Target: Response regulator transcription factor, from Ktedonobacterales bacterium: MSYPASLTVLVADPDRAQQQIVAECLRSRYQVVAARSIAETVDVIARSRPQILLLELDMPDGDALPLVRKIREERSTQHMIIACVTRRSAIRDKVTGFQAGADDYIVKPINPETFLWRVVLLSRLRQLTY
Starting nanobody, with residues counted straight along the chain: EVQLVESGGGLVQAGGSLRLFCAASGFTLSDAAMAWLRQAPGKRREWVALINRKGFTLYADSVKDRFTISRDNAKNTVSLQMNSLKPEDTAIYFCARFEGGADYLWGQGTQVTVSS

Structure prediction before any mutation:
């Protein structure tokens, strides 16, 4: 049985309501998998090999920003599209996120009417570069 | 039945090194994702280092390049090598097993004190 060319998006966020909102925004075009901690995110990346990671930086087990850097350091994951989706909104936080290797930085709350298209643009960027 | 027991904590001068050990009983350590977390006085508990089932490692920015997590499957232990210690590393260090979702099974902790 073949699977269509639908990309897999990992939503790494401890907030169940946020997980539901994001899944509702994306399910028409993407396979969505979930994680709710840094440890689970690492585990799901290894199992599901998602093309796009939507990452909350304030996780129950700590700051997830080091994971962005690690993903960029590993050959097997270095091309993954990463968007931080977080309440951290200071200019320094955004700069640090991009310097770690994030491709986008989205401050919560997300806009459900436009969120799909922002993710679609990220996925098109990946296709143009790889 | 499932237990994690930390050891190797103590007092050390800044710039020194210390190695923490975590002995697991009641499960096979290589089947689990394991972590070291720490809690400094007046601070929230934070992860320090993680190793997944396949040996992928991740470190907090504050300890990267100074700390090394490793697993010894023959001894069923995980360890944390801590080099170039700073007073800011003073904390209770906990070994933990990832339980799924956001949950950890914790050990009792071992105190690390770094004097200047």
């Amino acid at each position: 049985m073949s699977y269509p060319a639908s990309l897999t998006v990992l939503v790494a966020d401890p907030d169940r309501a946020q997980q539901q909102i994001v899944a509702e925004c994306l399910r028409s075009r993407y396979q969505v998998v979930a994680a709710r901690s840094i440890a689970e995110t690492v585990d799901v990346i290894a199992r599901s090999r998602p093309q796009i990671l939507l990452l909350e930086l304030d996780m129950p087990d700590g700051d997830a920003l080091p994971l962005v850097r690690k993903i960029r350091e590993e050959r097997s994951t270095q091309h993954m599209i990463i968007a931080c989706v977080t309440r951290r909104s200071a200019i320094r936080d955004k700069v640090t996120g991009f310097q770690a290797g994030a491709d986008d930085y989205i401050v919560k709350p997300i806009n459900p009417e436009t969120f799909l298209w922002r993710v679609v643009l990220l996925s098109r960027l990946r296709q143009l570069t790889y | 039945e499932v237990q994690l027991v930390e050891s190797g904590g103590g007092l050390v001068q800044a710039g020194g090194s210390l190695r923490l050990f975590c002995a697991a009983s009641g499960f096979t350590l290589s089947d689990a994702a394991m972590a070291w977390l720490r809690q400094a006085p007046g601070k929230r508990r934070e992860w320090v280092a993680l190793i997944n089932r396949k040996g992928f490692t991740l470190y907090a920015d504050s300890v990267k390049d100074r700390f090394t997590i490793s697993r010894d499957n023959a001894k069923n232990t995980v360890s944390l090598q801590m080099n170039s210690l700073k007073p800011e590393d003073t904390a209770i260090y906990f070994c933990a097993r990832f339980e799924g979702g956001a949950d950890y099974l914790w050990g009792q902790g071992t105190q690390v004190t770094v004097s200047s």
The structures and binding effects described here are computed predictions; none has been measured in an experiment.

Round 1 makes two swaps in CDR2, L50N/F56M. In the starting design, the binder's Leu50 sits against Ala39 and Val42 of the target, while its Phe56 covers Val42 and Lys70. The pair is predicted to destabilize the complex by a wide margin, so the starting design remains the running best. The model finds no dependable placement for either new side chain. A likely reason is that polar Asn suits the nonpolar Ala39 and Val42 poorly, though the round can't separate its effect from that of Met56.

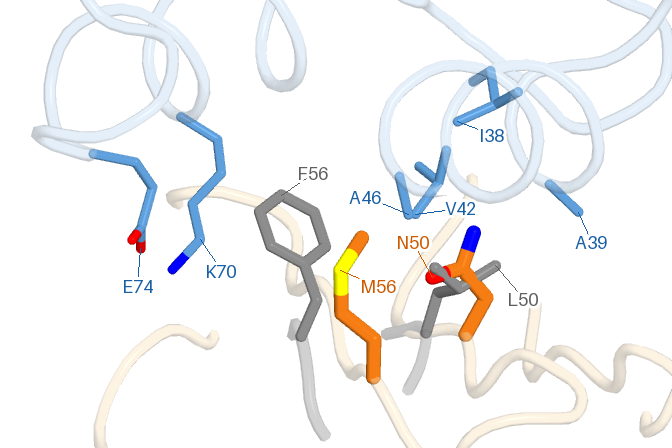
L50N and F56M, with the old side chains in gray, the new ones in orange and the target's residues, including Ala39, Val42 and Lys70, in blue. Here and below, any dashes link polar atoms that lie close in one sampled model; the text follows the consensus of the predictions, so the two can differ.

Round 2 turns to CDR3 with G101F/A102Y. The binder's Gly101 makes a backbone H-bond to the target's Ser37, and Ala102 rests on Pro60. The double swap ranks worse than the running best, which is kept. Neither new residue has a contact that can be trusted. Both swaps put a large aromatic ring where there was little or no side chain, and the loop probably lacks room for that much bulk.

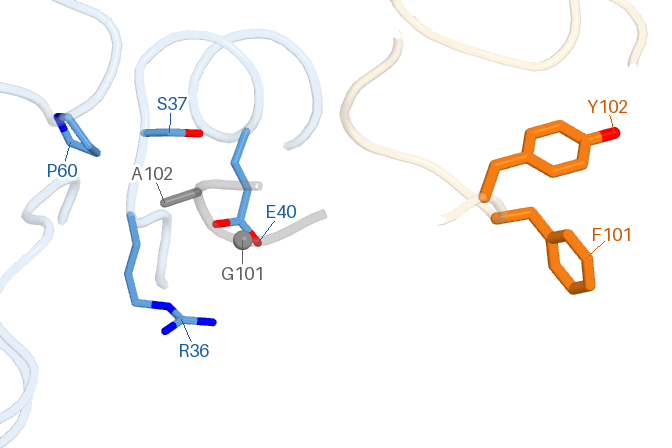
G101F and A102Y laid onto the earlier design's pose, near target residues Ser37, Glu40 and Pro60.

Round 3 is a single swap, F56K, at the CDR2 residue that covers the target's Val42 and Lys70. It is expected to reduce affinity, and Phe56 stays in the running best. The position of Lys56 is uncertain in the model. The chemistry offers a plausible cause: the swap gives up a nonpolar ring and brings a positive charge towards Lys70, which is also positive.

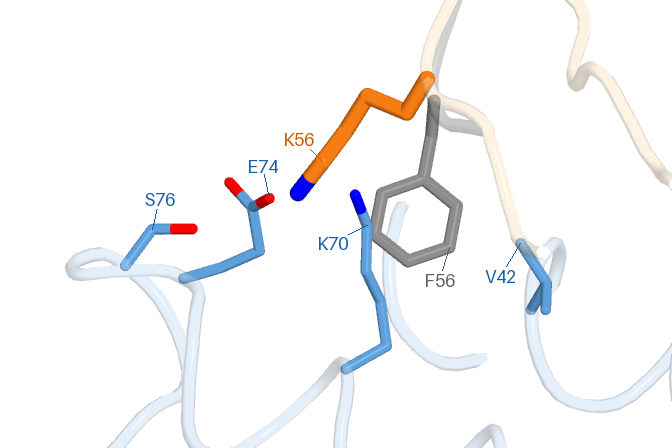
F56K laid onto the earlier design's pose, with the target's Val42, Lys70 and Glu74.

Round 4 tries Y104W in CDR3. Tyr104 of the binder packs on the target's Ala39 and Asp61 and also forms an H-bond to Asp61. With Trp there instead, the design ranks worse, and the running best doesn't change. No reliable contacts are predicted for Trp104. Trp is still aromatic, but it is larger and has no hydroxyl, so it may not replace both of Tyr's roles.

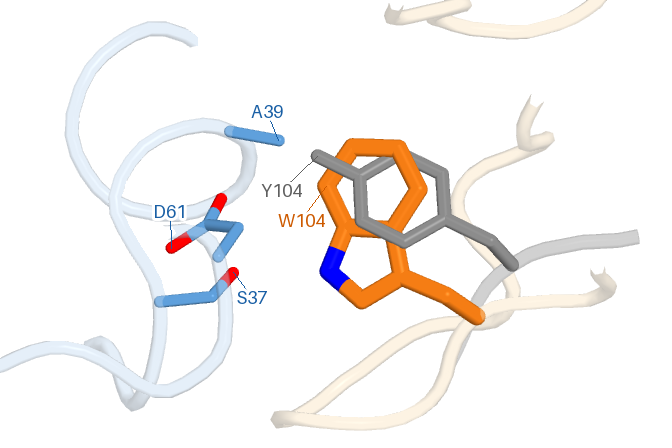
Y104W beside target residues Ser37, Ala39 and Asp61.

Round 5 combines L50F in CDR2 with Y104N in CDR3. The old Leu50 touches the target's Ala39 and Val42; the old Tyr104 packs on Ala39 and Asp61 and H-bonds to Asp61. The outcome is a predicted loss, and neither swap is carried forward. The model is unsure where both new side chains go. Asn is polar but has no ring to cover Ala39, which may contribute; the share due to Phe50 is unknown.

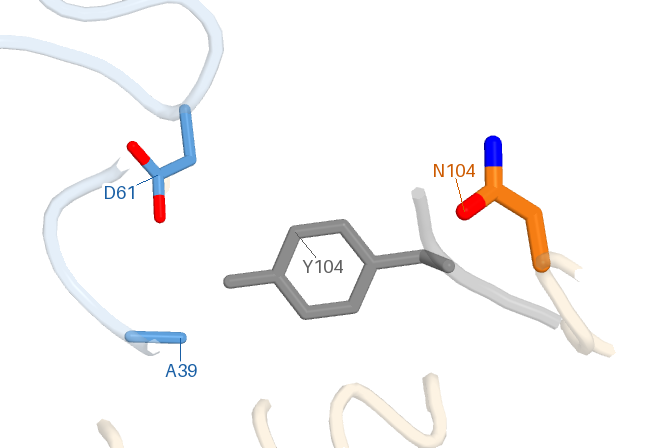
Y104N laid onto the earlier design's pose, with the target's Ala39 and Asp61.

Round 6 changes one CDR2 residue, T57Y. Thr57 contributes a backbone H-bond to the target's Lys70. Predicted affinity is essentially level with that of the running best, which keeps Thr57. The same backbone H-bond is present with Tyr57. Since that bond doesn't depend on the side chain, it makes sense that even a much larger one has little effect.

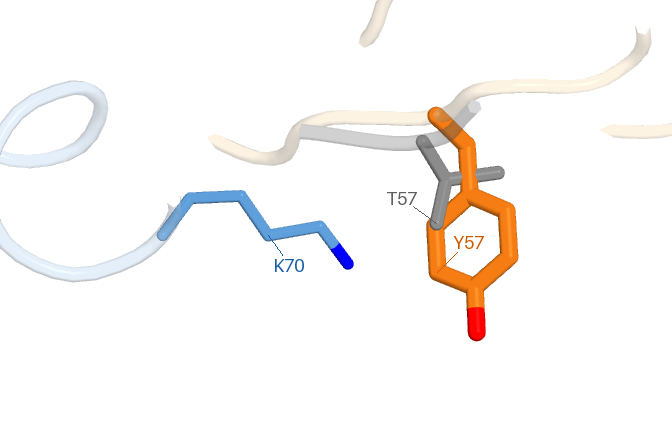
T57Y at the target's Lys70.

Round 7 pairs F56Y with L58F, both in CDR2. Phe56 lies on Val42 and Lys70 of the target, and Leu58 packs on Leu67 and Lys70. This version ranks far worse, leaving the running best as it is. Neither Tyr56 nor Phe58 settles into a clear set of contacts. Tyr adds a polar group to one side chain and Phe adds bulk to the other; either could disturb a closely packed patch, and the round doesn't show which matters more.

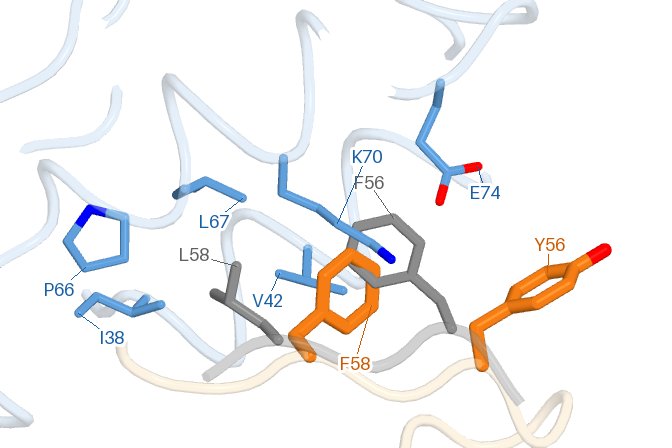
L58F and F56Y among target residues Val42, Pro66, Leu67 and Lys70.

Round 8 joins F56P in CDR2 to F98I in CDR3. As before, Phe56 covers the target's Val42 and Lys70; Phe98 packs on Ala39 and Glu40. The two swaps together are predicted to destabilize the complex, and both Phe residues stay. The predicted contacts of Pro56 and Ile98 are too uncertain to read. Both swaps remove an aromatic ring, a reasonable suspect for the loss, but the effects can't be divided between them.

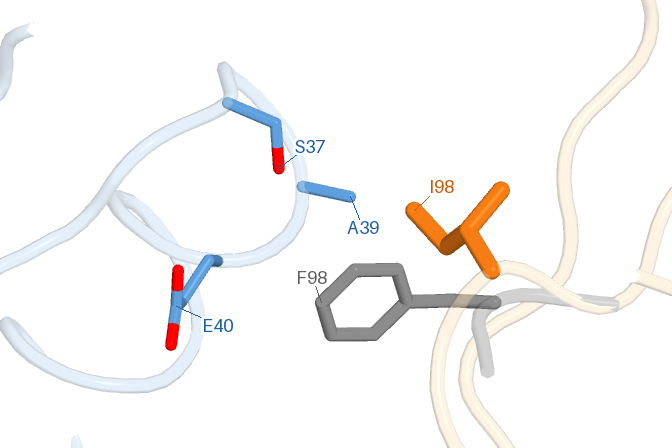
F98I laid onto the earlier design's pose, with the target's Ser37, Ala39 and Glu40.

Round 9 makes two CDR3 swaps, F98L/Y104K. Phe98 packs on the target's Ala39 and Glu40, and Tyr104 provides packing on Ala39 and Asp61 plus the H-bond to Asp61. The double swap is expected to reduce affinity, so it is dropped. Leu98 and Lys104 both lack a well-defined position. Lys104 could in principle attract the negative Asp61, but that doesn't appear to make up for losing two aromatic rings.

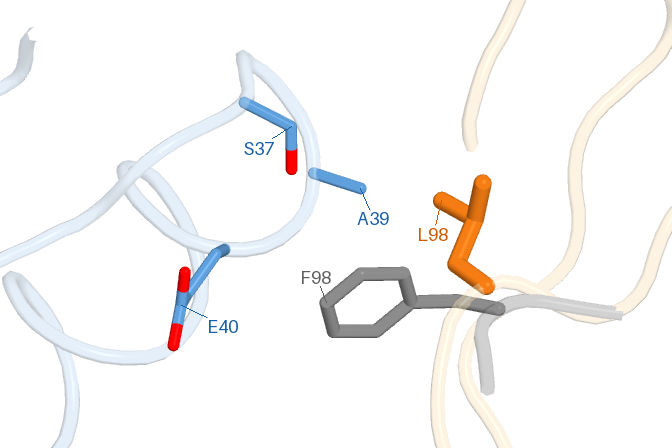
F98L laid onto the earlier design's pose, near target residues Ser37, Ala39 and Glu40.

Round 10 isolates a small change, Y104F, which keeps the ring of Tyr104 and removes its hydroxyl. The old residue packs on the target's Ala39 and Asp61 and H-bonds to Asp61. A large predicted loss follows, and Tyr104 is retained. The model gives Phe104 no firm contacts. Because the hydroxyl is the only group removed, its H-bond to Asp61 is probably important.

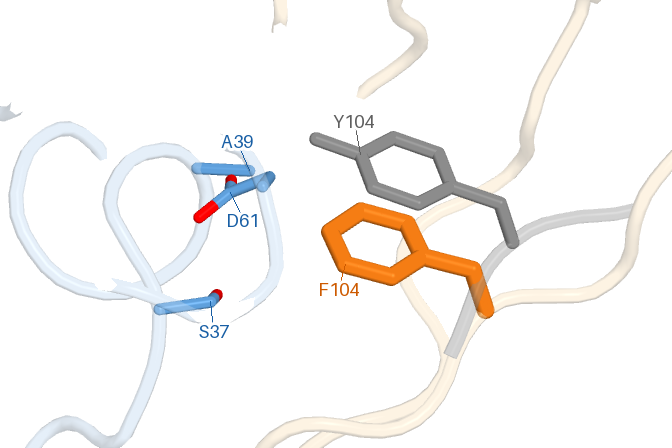
Y104F beside the target's Ser37, Ala39 and Asp61.

Round 11 tests F56L by itself, again where the binder's Phe56 covers the target's Val42 and Lys70. The variant ranks worse than the running best and isn't kept. Leu56 has no settled contacts in the model. Leu is nonpolar too, so greasiness alone seems not to be enough; the flat aromatic surface of Phe likely covers this spot better.

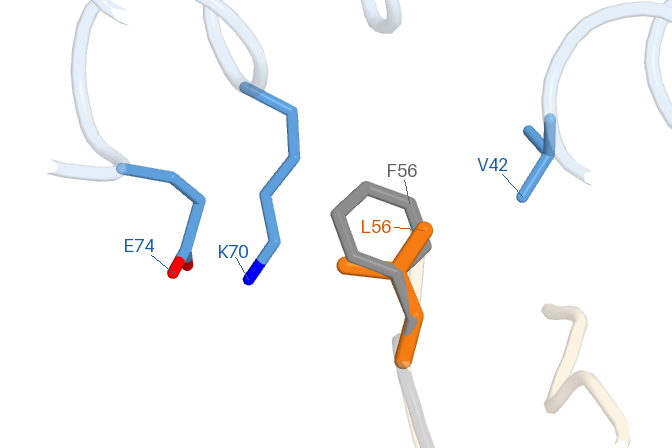
F56L laid onto the earlier design's pose, with target residues Val42, Lys70 and Glu74.

Round 12 combines L29V in CDR1 with T57I in CDR2. Leu29 has no lasting contact with the target, and Thr57 makes its backbone H-bond to Lys70. Together the swaps are expected to enhance affinity, and the design carrying Val29 and Ile57 becomes the running best. The listed contacts are the same as before: Val29 still doesn't touch the target steadily, and Ile57 keeps the backbone H-bond. They don't explain the gain, and neither swap can be credited alone.

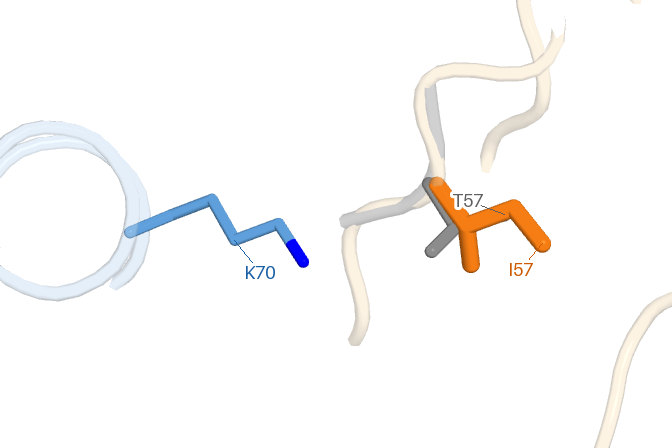
T57I at the target's Lys70.

Round 13 returns to CDR3 with Y104I. In the new running best, Tyr104 still packs on the target's Ala39 and Asp61 and H-bonds to Asp61. The swap ranks far worse, and Tyr104 remains. No contact of Ile104 is predicted with confidence. Ile has neither an aromatic ring nor a group that can H-bond to Asp61, so both of Tyr's contributions are probably lost.

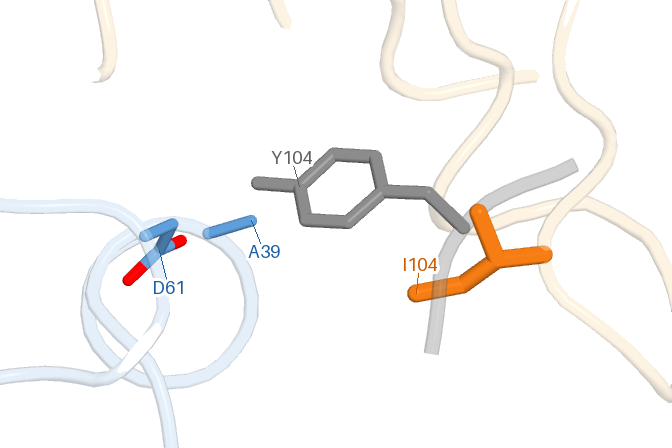
Y104I laid onto the earlier design's pose, with the target's Ala39 and Asp61.

Round 14 swaps another CDR3 residue, F98H. Phe98 packs on the target's Ala39 and Glu40. The result is a predicted gain, and His98 joins the running best. The new side chain keeps the packing on Ala39 and Glu40 and adds an H-bond to Ser37. His is both aromatic and polar, which may be why it can cover this spot while also bonding to a polar neighbor.

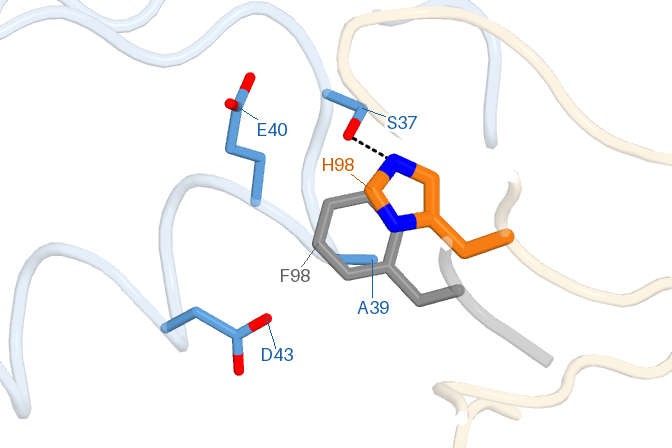
F98H among target residues Ser37, Ala39, Glu40 and Asp43.

Round 15 brings together L58Y in CDR2 and A102V in CDR3. In the running best, Leu58 packs on the target's Pro66, Leu67 and Lys70, and Ala102 on Arg36 and Pro60. The pair is predicted to destabilize the complex strongly, and the running best stands. Tyr58 and Val102 are both poorly placed in the model. Each is larger than the residue it replaces, so crowding is a fair guess, but the blame can't be assigned to one of them.

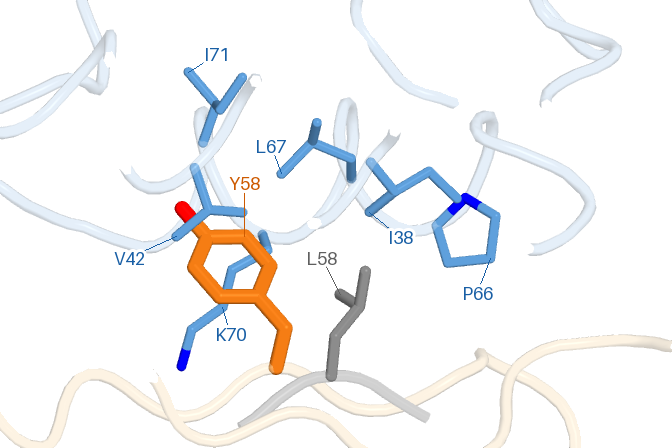
L58Y beside the target's Val42, Pro66, Leu67 and Lys70.

Round 16 pairs A33L in CDR1 with K54E in CDR2. Ala33 only grazes the target's Ala39, and Lys54 has no steady contact. The double swap ranks far better and becomes the running best. Leu33 now packs on Ala39, Val42 and Asp43, while Glu54 makes only slight contact with Ala46. Nearby, the binder's Leu50 moves its packing from Ala39 to Val42, and His98 loses its H-bond to Ser37. The larger nonpolar side chain at 33 probably helps by covering more of the target, but the round doesn't isolate it from K54E.

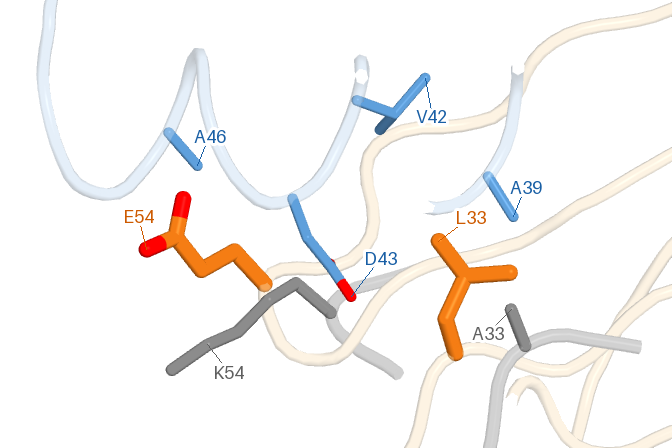
A33L and K54E with target residues Ala39, Val42, Asp43 and Ala46.

This last design is the overall best, with a large predicted gain over the start. It carries L29V, A33L, K54E, T57I and F98H.
Final design: EVQLVESGGGLVQAGGSLRLFCAASGFTVSDALMAWLRQAPGKRREWVALINREGFILYADSVKDRFTISRDNAKNTVSLQMNSLKPEDTAIYFCARHEGGADYLWGQGTQVTVSS

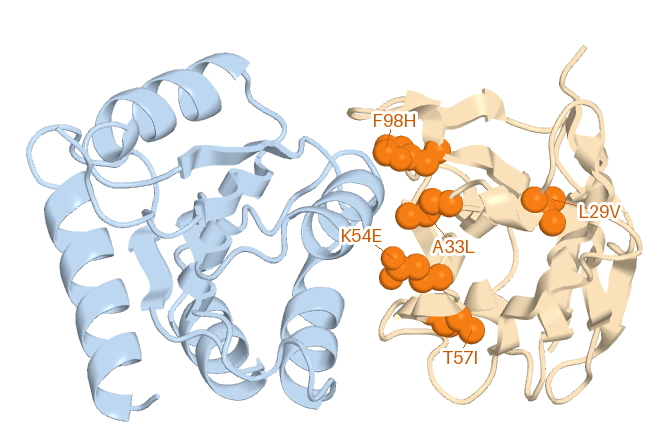
The whole final complex, with the target in pale blue, the binder in pale orange and the side chains that differ from the start as orange spheres.

For this target, the predictions favor a binder with a nonpolar center and well-placed polar contacts around it. Position 104 has the clearest demand: Tyr, whose ring packs on the target's Ala39 and whose hydroxyl can serve Asp61. Trp, Phe and Ile each do worse there alone. Position 56 favors Phe over Val42 and Lys70; Lys and Leu lose on their own, and Met, Tyr and Pro lose in company. Position 98 seems to want an aromatic side chain, with His better than Phe, whereas Ile and Leu fail only in pairs.

Leu is the safer choice at 50 and 58, and small residues at 101 and 102, though every alternative there was tried with a second swap. Position 57 tolerates different side chains because its contact comes from the backbone. Leu at 33 looks promising for covering Ala39 and Val42, with the caveat that Glu54 arrived with it.

Several charged contacts were never varied but persist in the final model: the binder's Arg53 with the target's Asp43, Lys64 with Glu73, and the binder's Asp61 with Arg69. Keeping them is sensible. What the predictions advise against is removing the hydroxyl at 104, placing a positive charge at 56, or adding bulk at 58, 101 and 102 without testing each swap alone.